# Fitting a Minibinder to a DUF3240 Surface

How do you bind a surface where acidic and basic side chains sit right beside small nonpolar ones? Covering a charge strips away its water, and a binder has to offer something in return. That is the problem posed by today's target, a DUF3240 domain-containing protein from Sphingomonadales.

Here is the target sequence: MNRVVLRLSCAAGDADTIAEVLRDHLRAPVHLRREEVLGRDFDDAATGERVAGSLARAAIEVELADGQVASAVEAARTARRRLPFRWRTTAVLDGGRVE

And here is our starting minibinder, 73 residues long: SAEAEYDRLISRLERGDEPLSDAEKAELARLMRALFGREAADPILRALRRRLEREGKTDQVAAVDRILRYVNS

Predicted structure:
């Protein structure tokens, strides 16, 4: 079973909701950080973000089995309020915890 | 396809403009277990329930609770 990190980029206003759902879904630690995104993707933007020319986003990361990705993304989709999010996975080659 | 039928039923549940029949609720539960595995259907539905409850969509919350019973039966 291969492990991946799911990285999800969402509107800052959806961040707590999506992070909570992913934590509950996977029973795993979820890393949340806030970001300001400069760029071209106004399709994701709220009205105030279009005026300001920047996006207030959150990056949410969680490690999971690759077989869990579809269900985790669907849980996030059903929980988010109204703005789209983007997601990707990256492979975990190795990992551990040092006591 | 199972994915297309899931998308149709889940979207109709989320909109709430046409209630799902009890047979359609059972079918949605079956599709979710087939598409996402038995363990994943429950937390997906609970995430949806939380959103619908926050939005005050009481009838749709009841429908999700019925589907949860099919998933967990």
């Amino acid at each position: 079973m291969n492990r991946v990190v799911l990285r999800l980029s969402c509107a800052a206003g959806d961040a707590d909701t999506i992070a909570e759902v992913l934590r509950d879904h996977l029973r795993a630690p979820v890393h949340l950080r806030r970001e300001e995104v400069l760029g071209r993707d106004f399709d994701d933007a709220a009205t105030g973000e279009r005026v300001a020319g920047s996006l207030a986003r959150a990056a949410i990361e969680v490690e999971l089995a690759d077989g869990q990705v579809a269900s985790a993304v669907e849980a996030a989709r059903t929980a988010r309020r109204r703005l789209p999010f983007r997601w990707r996975t990256t492979a975990v080659l190795d990992g551990g915890r040092v006591e | 396809s199972a994915e297309a039928e899931y998308d149709r039923l889940i979207s109709r549940l989320e909109r709430g403009d046409e209630p799902l029949s009890d047979a359609e609720k059972a079918e949605l539960a079956r599709l979710m277990r087939a598409l996402f595995g038995r363990e994943a259907a429950d937390p997906i539905l609970r995430a949806l329930r939380r959103r619908l409850e926050r939005e005050g969509k009481t009838d749709q919350v009841a429908a999700v609770d019925r589907i949860l019973r099919y998933v967990n039966s």

Every structure and binding outcome I describe is computed, with nothing measured at the bench.

At the start, the binder's first helix reaches target Glu74 and Arg77, and its second rests against target Ala70, Ser71 and Glu74. Its third runs past target Val21, His25 and Thr78 toward an arginine-bearing loop. Each step makes one substitution in the best design so far, which I'll call the template.

## 1. R50K

Introduced into the starting design, R50K produces essentially no net change in predicted binding. On the binder's third helix, Arg50 forms a salt bridge with target Asp24, while lysine pairs with target Glu20. One bridge seems as good as the other, and we keep arginine.

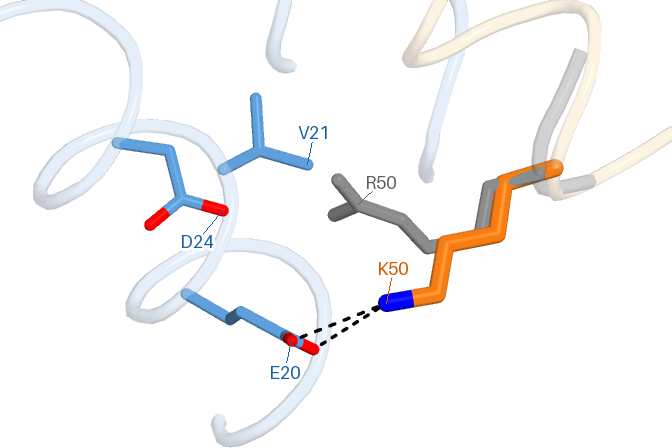
R50K, with the old side chain in gray, the new in orange, and target Glu20, Val21 and Asp24 in blue. Here and below, any dashes link polar atoms that lie close in one sampled model; the text counts only contacts that most of the models share.

## 2. D7R

The thing to know about D7R is that it strengthens the predicted interaction. Asp7, on the binder's first helix, has no lasting contact. Arginine forms a salt bridge with target Glu74, which apparently outweighs sitting near the positive target Arg77. Binder Arg51 also gains a hydrogen bond to the backbone of target Arg80. D7R enters the template.

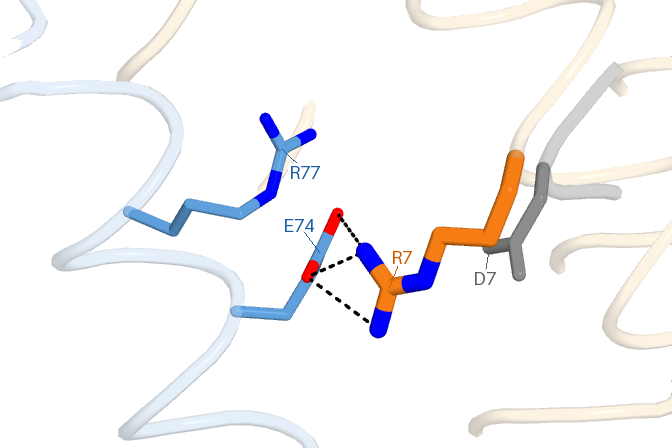
D7R beside target Glu74 and Arg77.

## 3. P43H

If I had to sum up the prediction for P43H in a word, it'd be better. Old and new side chains both lie against target His25, and some contacts elsewhere disappear, including that new hydrogen bond from binder Arg51. So the contacts don't explain the gain, though removing proline may suit the binder's third helix. We carry P43H forward.

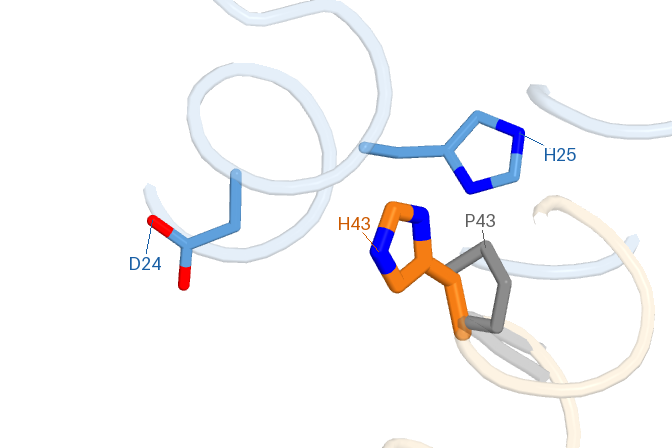
P43H with target Asp24 and His25.

## 4. R7Q

If the binder undergoes R7Q, its complex is expected to form less readily. Neutral glutamine only grazes target Glu74, where arginine makes a salt bridge, and the backbone of binder Ile44 loses a hydrogen bond to target Thr78. This template seems to benefit from the charge pairing, so Arg7 stays.

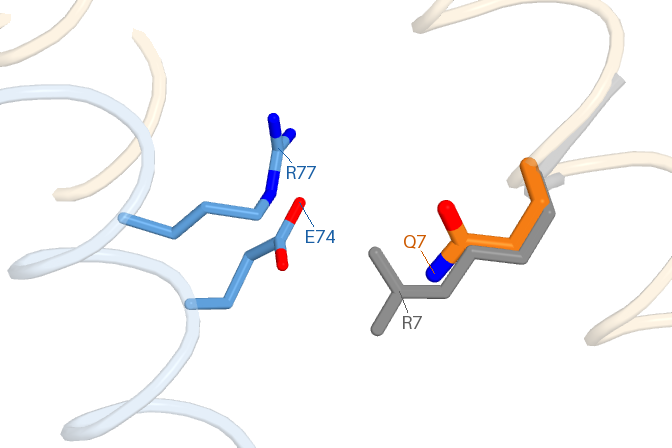
R7Q near target Glu74 and Arg77.

## 5. A40L

Placed in the template, A40L produces a large loss in predicted binding. Ala40, on the binder's third helix, just brushes target His25 and Ser71. With leucine, no reliable arrangement of the complex emerges. My inference is that there is too little room for it, even though alanine's contact is light. We keep alanine.

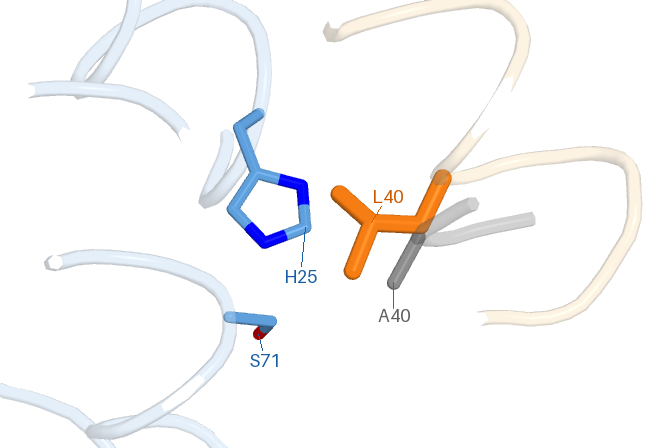
A40L alongside target His25 and Ser71.

## 6. A47D

What you should know about A47D is that it greatly weakens the modelled interaction. Ala47, further along the same binder helix, sits against target Ala79, whereas the aspartate variant cannot be placed with confidence. Burying a carboxylate against nonpolar surface is probably too costly, and the template stands.

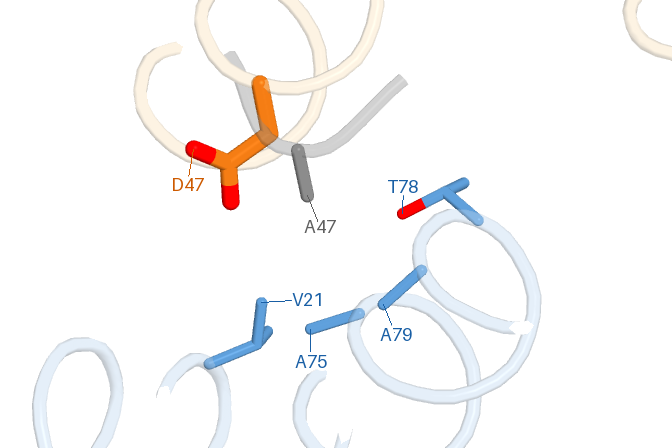
A47D among target Val21, Ala75, Thr78 and Ala79.

## 7. I44R

Summing up the prediction for I44R takes two words: far worse. On the binder's third helix, Ile44 nestles against target Ser71, Glu74 and Ala75, and its backbone hydrogen-bonds to target Thr78. Arginine leaves the binding geometry uncertain. Despite the nearby glutamate, a long, charged chain seems a poor fit, so isoleucine remains.

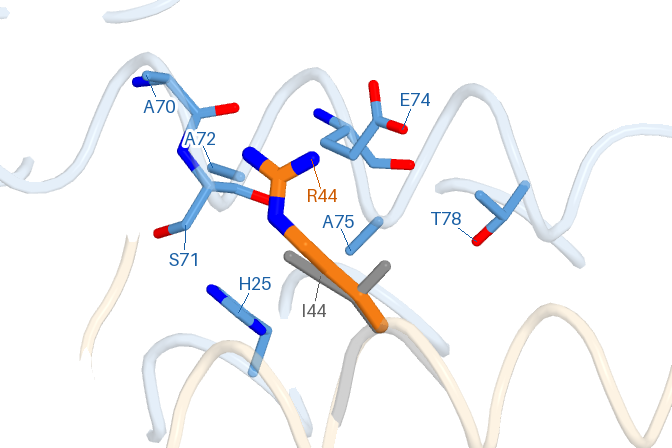
I44R laid onto the earlier design's pose, with target residues including Ser71, Glu74, Ala75 and Thr78.

## 8. E14H

With E14H, the complex is predicted to form much less readily. Glu14, on the binder's first helix, makes a salt bridge with target Arg77, and the histidine variant finds no convincing placement. Losing a negative charge beside that arginine is a plausible cause. We retain glutamate.

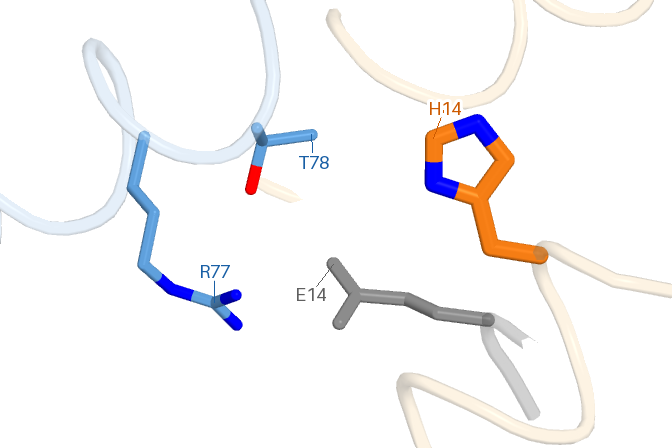
E14H next to target Arg77 and Thr78.

## 9. I44N

Introduced into the template, I44N produces a steep loss in computed binding. Isoleucine's fit against target Ser71, Glu74 and Ala75 again gives way to an uncertain complex. Asparagine is neutral and close to isoleucine in size, so together with the arginine result, this suggests a need for nonpolar packing. Binder Ile44 stays.

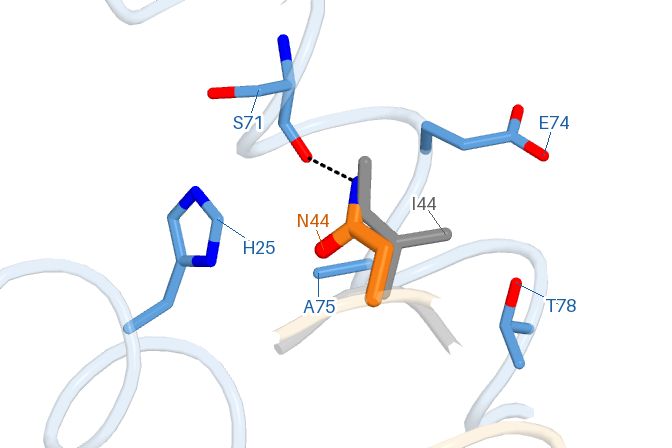
I44N with target His25, Ser71, Glu74, Ala75 and Thr78.

## 10. F36L

The point about F36L is that it sharply weakens the predicted interaction. Phe36, on the binder's second helix, spreads its ring over target Ala70, Ser71 and Glu74. Leucine yields no dependable binding mode. Being hydrophobic is apparently insufficient here, and the ring's breadth or flatness may matter. We keep phenylalanine.

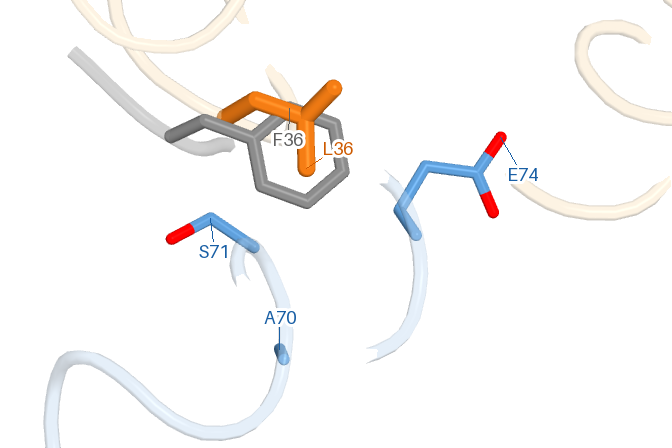
F36L beside target Ala70, Ser71 and Glu74.

## 11. I10K

In a word, the prediction for I10K is better. Ile10, on the binder's first helix, hardly reaches target Glu74 and Arg77. Lysine forms a salt bridge with that glutamate, and both hydrogen-bonds to and leans on target Thr78. A flexible chain with a charged tip seems well matched to this polar patch.

Nearby, binder Arg7 settles against target Arg77, and binder Ile44 trades its backbone hydrogen bond to target Thr78 for packing. I10K joins the template.

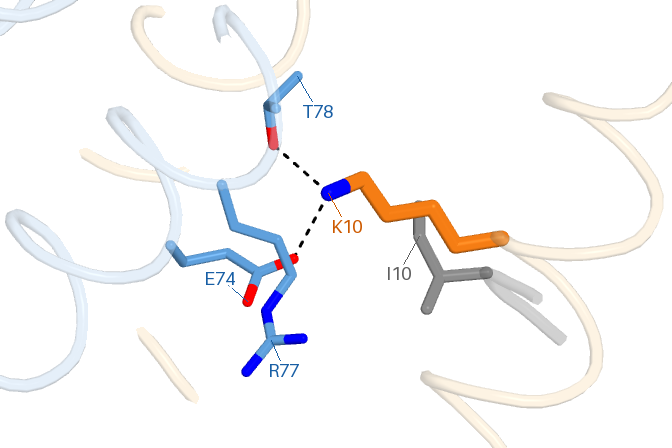
I10K with target Glu74, Arg77 and Thr78.

## 12. A47V

If the binder undergoes A47V, its complex is expected to form more readily. In this template, binder Ala47 only skims target Val21 and Thr78. Valine presses against both, and against target Ala79. Its extra methyl groups probably fill space that alanine leaves open, without aspartate's charge.

Binder His43 also gains contact with target Asp24 and a hydrogen bond to target His25. We adopt A47V.

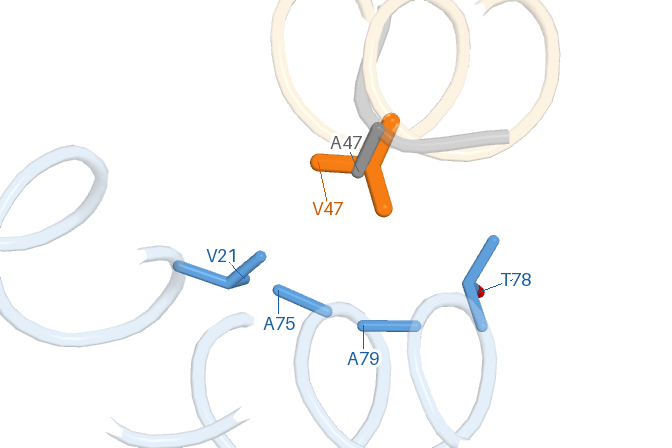
A47V among target Val21, Ala75, Thr78 and Ala79.

## 13. V47S

Put into that template, V47S produces a large loss in predicted binding. Valine's snug fit shrinks to glancing contact with target Val21 and Ala79, although binder Ile44 picks up packing against target Thr78. Serine is smaller and polar, and all the variants here point toward a preference for nonpolar bulk. Valine stays.

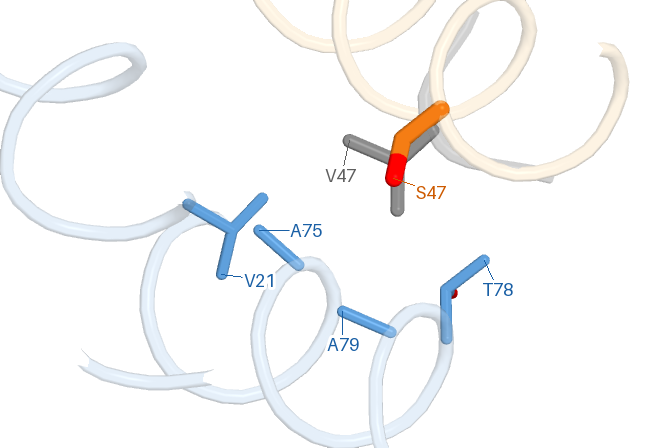
V47S with target Val21, Ala75, Thr78 and Ala79.

## 14. H43F

The thing to know about H43F is that it leaves the predicted interaction about as strong. Binder His43 lies against target Val21, Asp24 and His25, hydrogen-bonding to the last. Phenylalanine gives up that bond but keeps the packing and extends it to target Ala75. The changes may cancel, and we keep histidine.

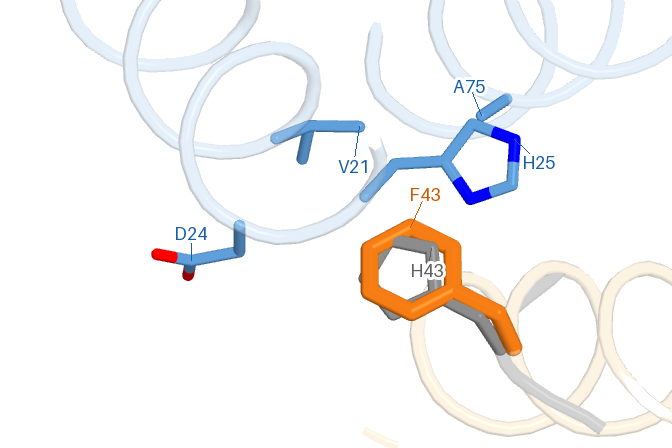
H43F alongside target Val21, Asp24, His25 and Ala75.

## 15. K10I

If I had to give the prediction for K10I one word, it'd be neutral. Lysine's bonds to target Glu74 and Thr78 vanish, and isoleucine merely brushes target Arg77. That arginine loses its packing with binder Arg7 but regains its salt bridge to binder Glu14.

Why does undoing an earlier gain cost so little? Perhaps the restored bridge compensates, or binder Val47 now makes lysine less important. The template keeps Lys10.

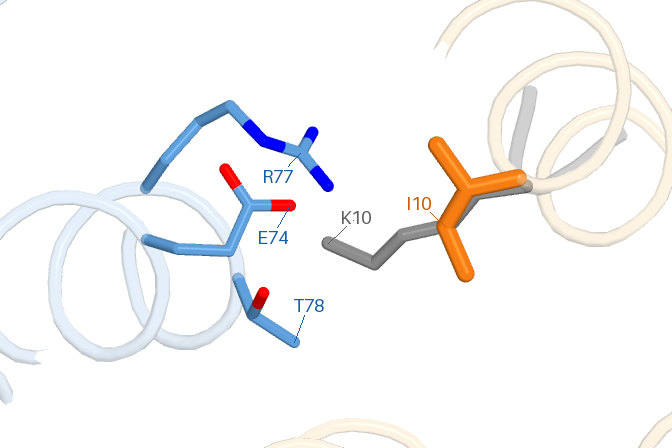
K10I near target Glu74, Arg77 and Thr78.

## 16. R7D

With R7D, the complex is predicted to form about as readily. Arginine's bridge to target Glu74 and packing against target Arg77 go, and aspartate finds no stable partner. Unlike in steps 2 and 4, binder Lys10 is now available to pair with that glutamate, which may make arginine redundant. The template is unchanged.

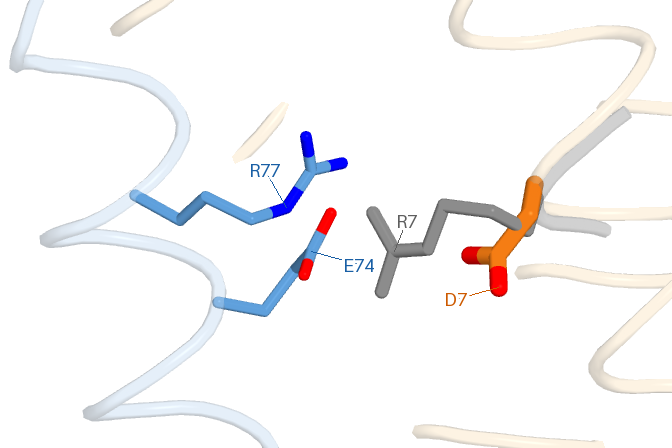
R7D beside target Glu74 and Arg77.

## 17. R54W

Introduced into the template, R54W produces no appreciable change in computed binding. Arg54, on the binder's third helix, sits near the like-charged Arg81 of the target's loop, and tryptophan rests against it instead. That sounds helpful, but water may already screen the repulsion. We stay with arginine.

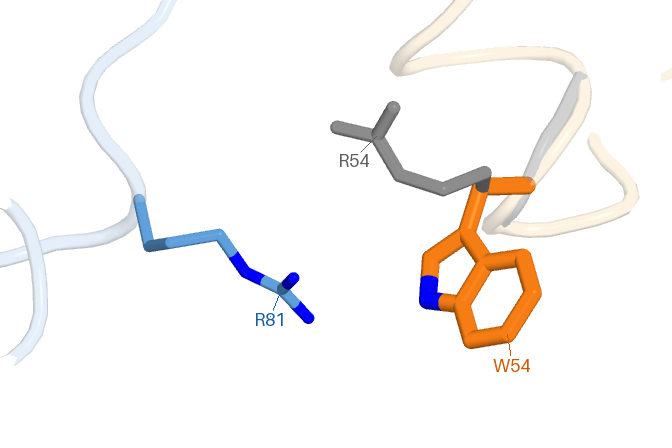
R54W next to target Arg81.

## 18. R7A

What matters about R7A is that it leaves predicted binding more or less alone. Alanine gives up arginine's contacts with target Glu74 and Arg77 and makes no lasting ones of its own. This again fits the idea that binder Lys10 covers the glutamate. Arg7 remains in the template.

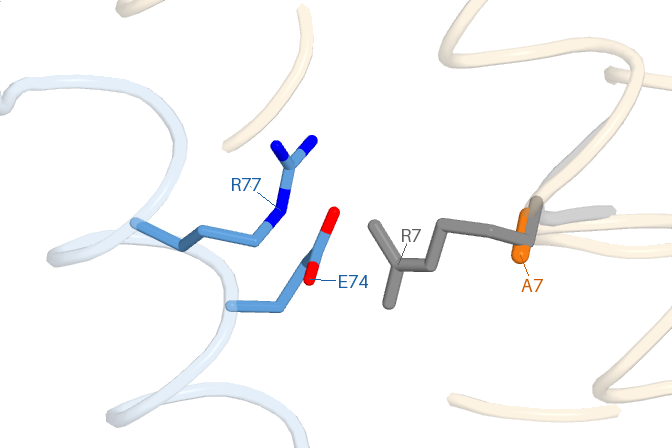
R7A with target Glu74 and Arg77.

## 19. R51I

My word for the R51I prediction is neutral. Arg51, on the binder's third helix, hydrogen-bonds to the backbone of target Thr78. Isoleucine instead lies against target Ala79 and Arg81, while binder Glu55 gains a salt bridge to that arginine. It looks like an even exchange, and we don't carry it forward.

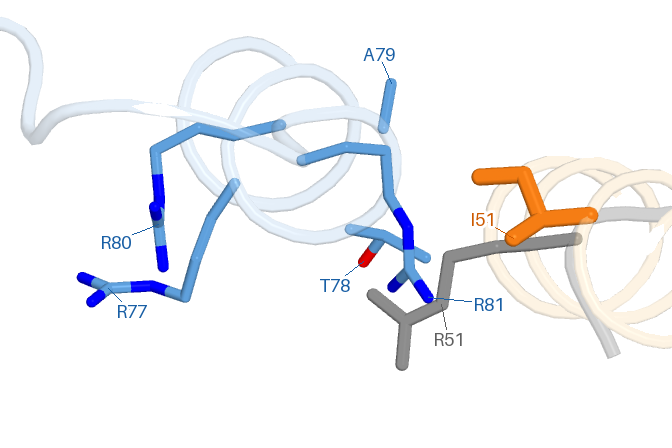
R51I alongside target Arg77, Thr78, Ala79, Arg80 and Arg81.

## What this target wants

The best design overall is the template from step 12, carrying D7R, I10K, P43H and A47V. It is predicted to bind far better than the starting design, and its interface is modelled with confidence.

Here is its sequence: SAEAEYRRLKSRLERGDEPLSDAEKAELARLMRALFGREAADHILRVLRRRLEREGKTDQVAAVDRILRYVNS

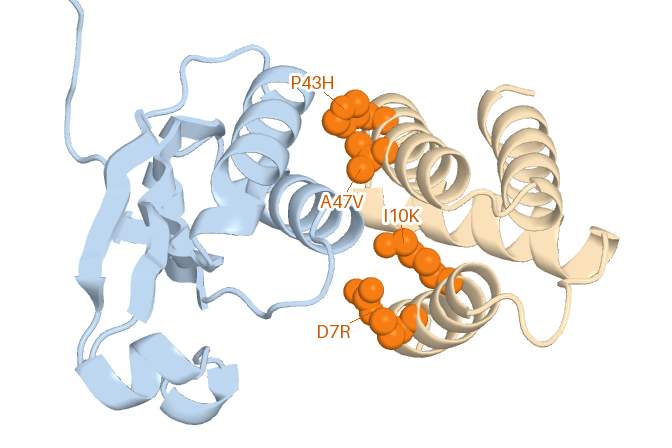
The whole final complex, with the target in pale blue, the binder in pale orange, and side chains that differ from the start as orange spheres.

The predictions favor a closely fitted nonpolar center. That means the binder's aromatic Phe36 over target Ala70 and Ser71, its Ile44 against target Ala75, and its Val47 between target Val21, Thr78 and Ala79. Alongside, they favor a small residue at binder position 40 and a ring, either histidine or phenylalanine, at position 43.

They also favor a positive partner for target Glu74, which binder Tyr6 already reaches with a hydrogen bond. Binder Arg7 and Lys10 both supply that charge. Either can be replaced singly in the final design, though losing both there is untested. Binder Glu14 is worth keeping near target Arg77, even though its salt bridge is absent from the final model. Binder positions 50, 51 and 54 tolerate the substitutions tried.

As for what to avoid in the binder, the predictions argue against leucine's bulk at 40, trading away the ring at 36, histidine at 14, and polar or charged side chains at 44 and 47.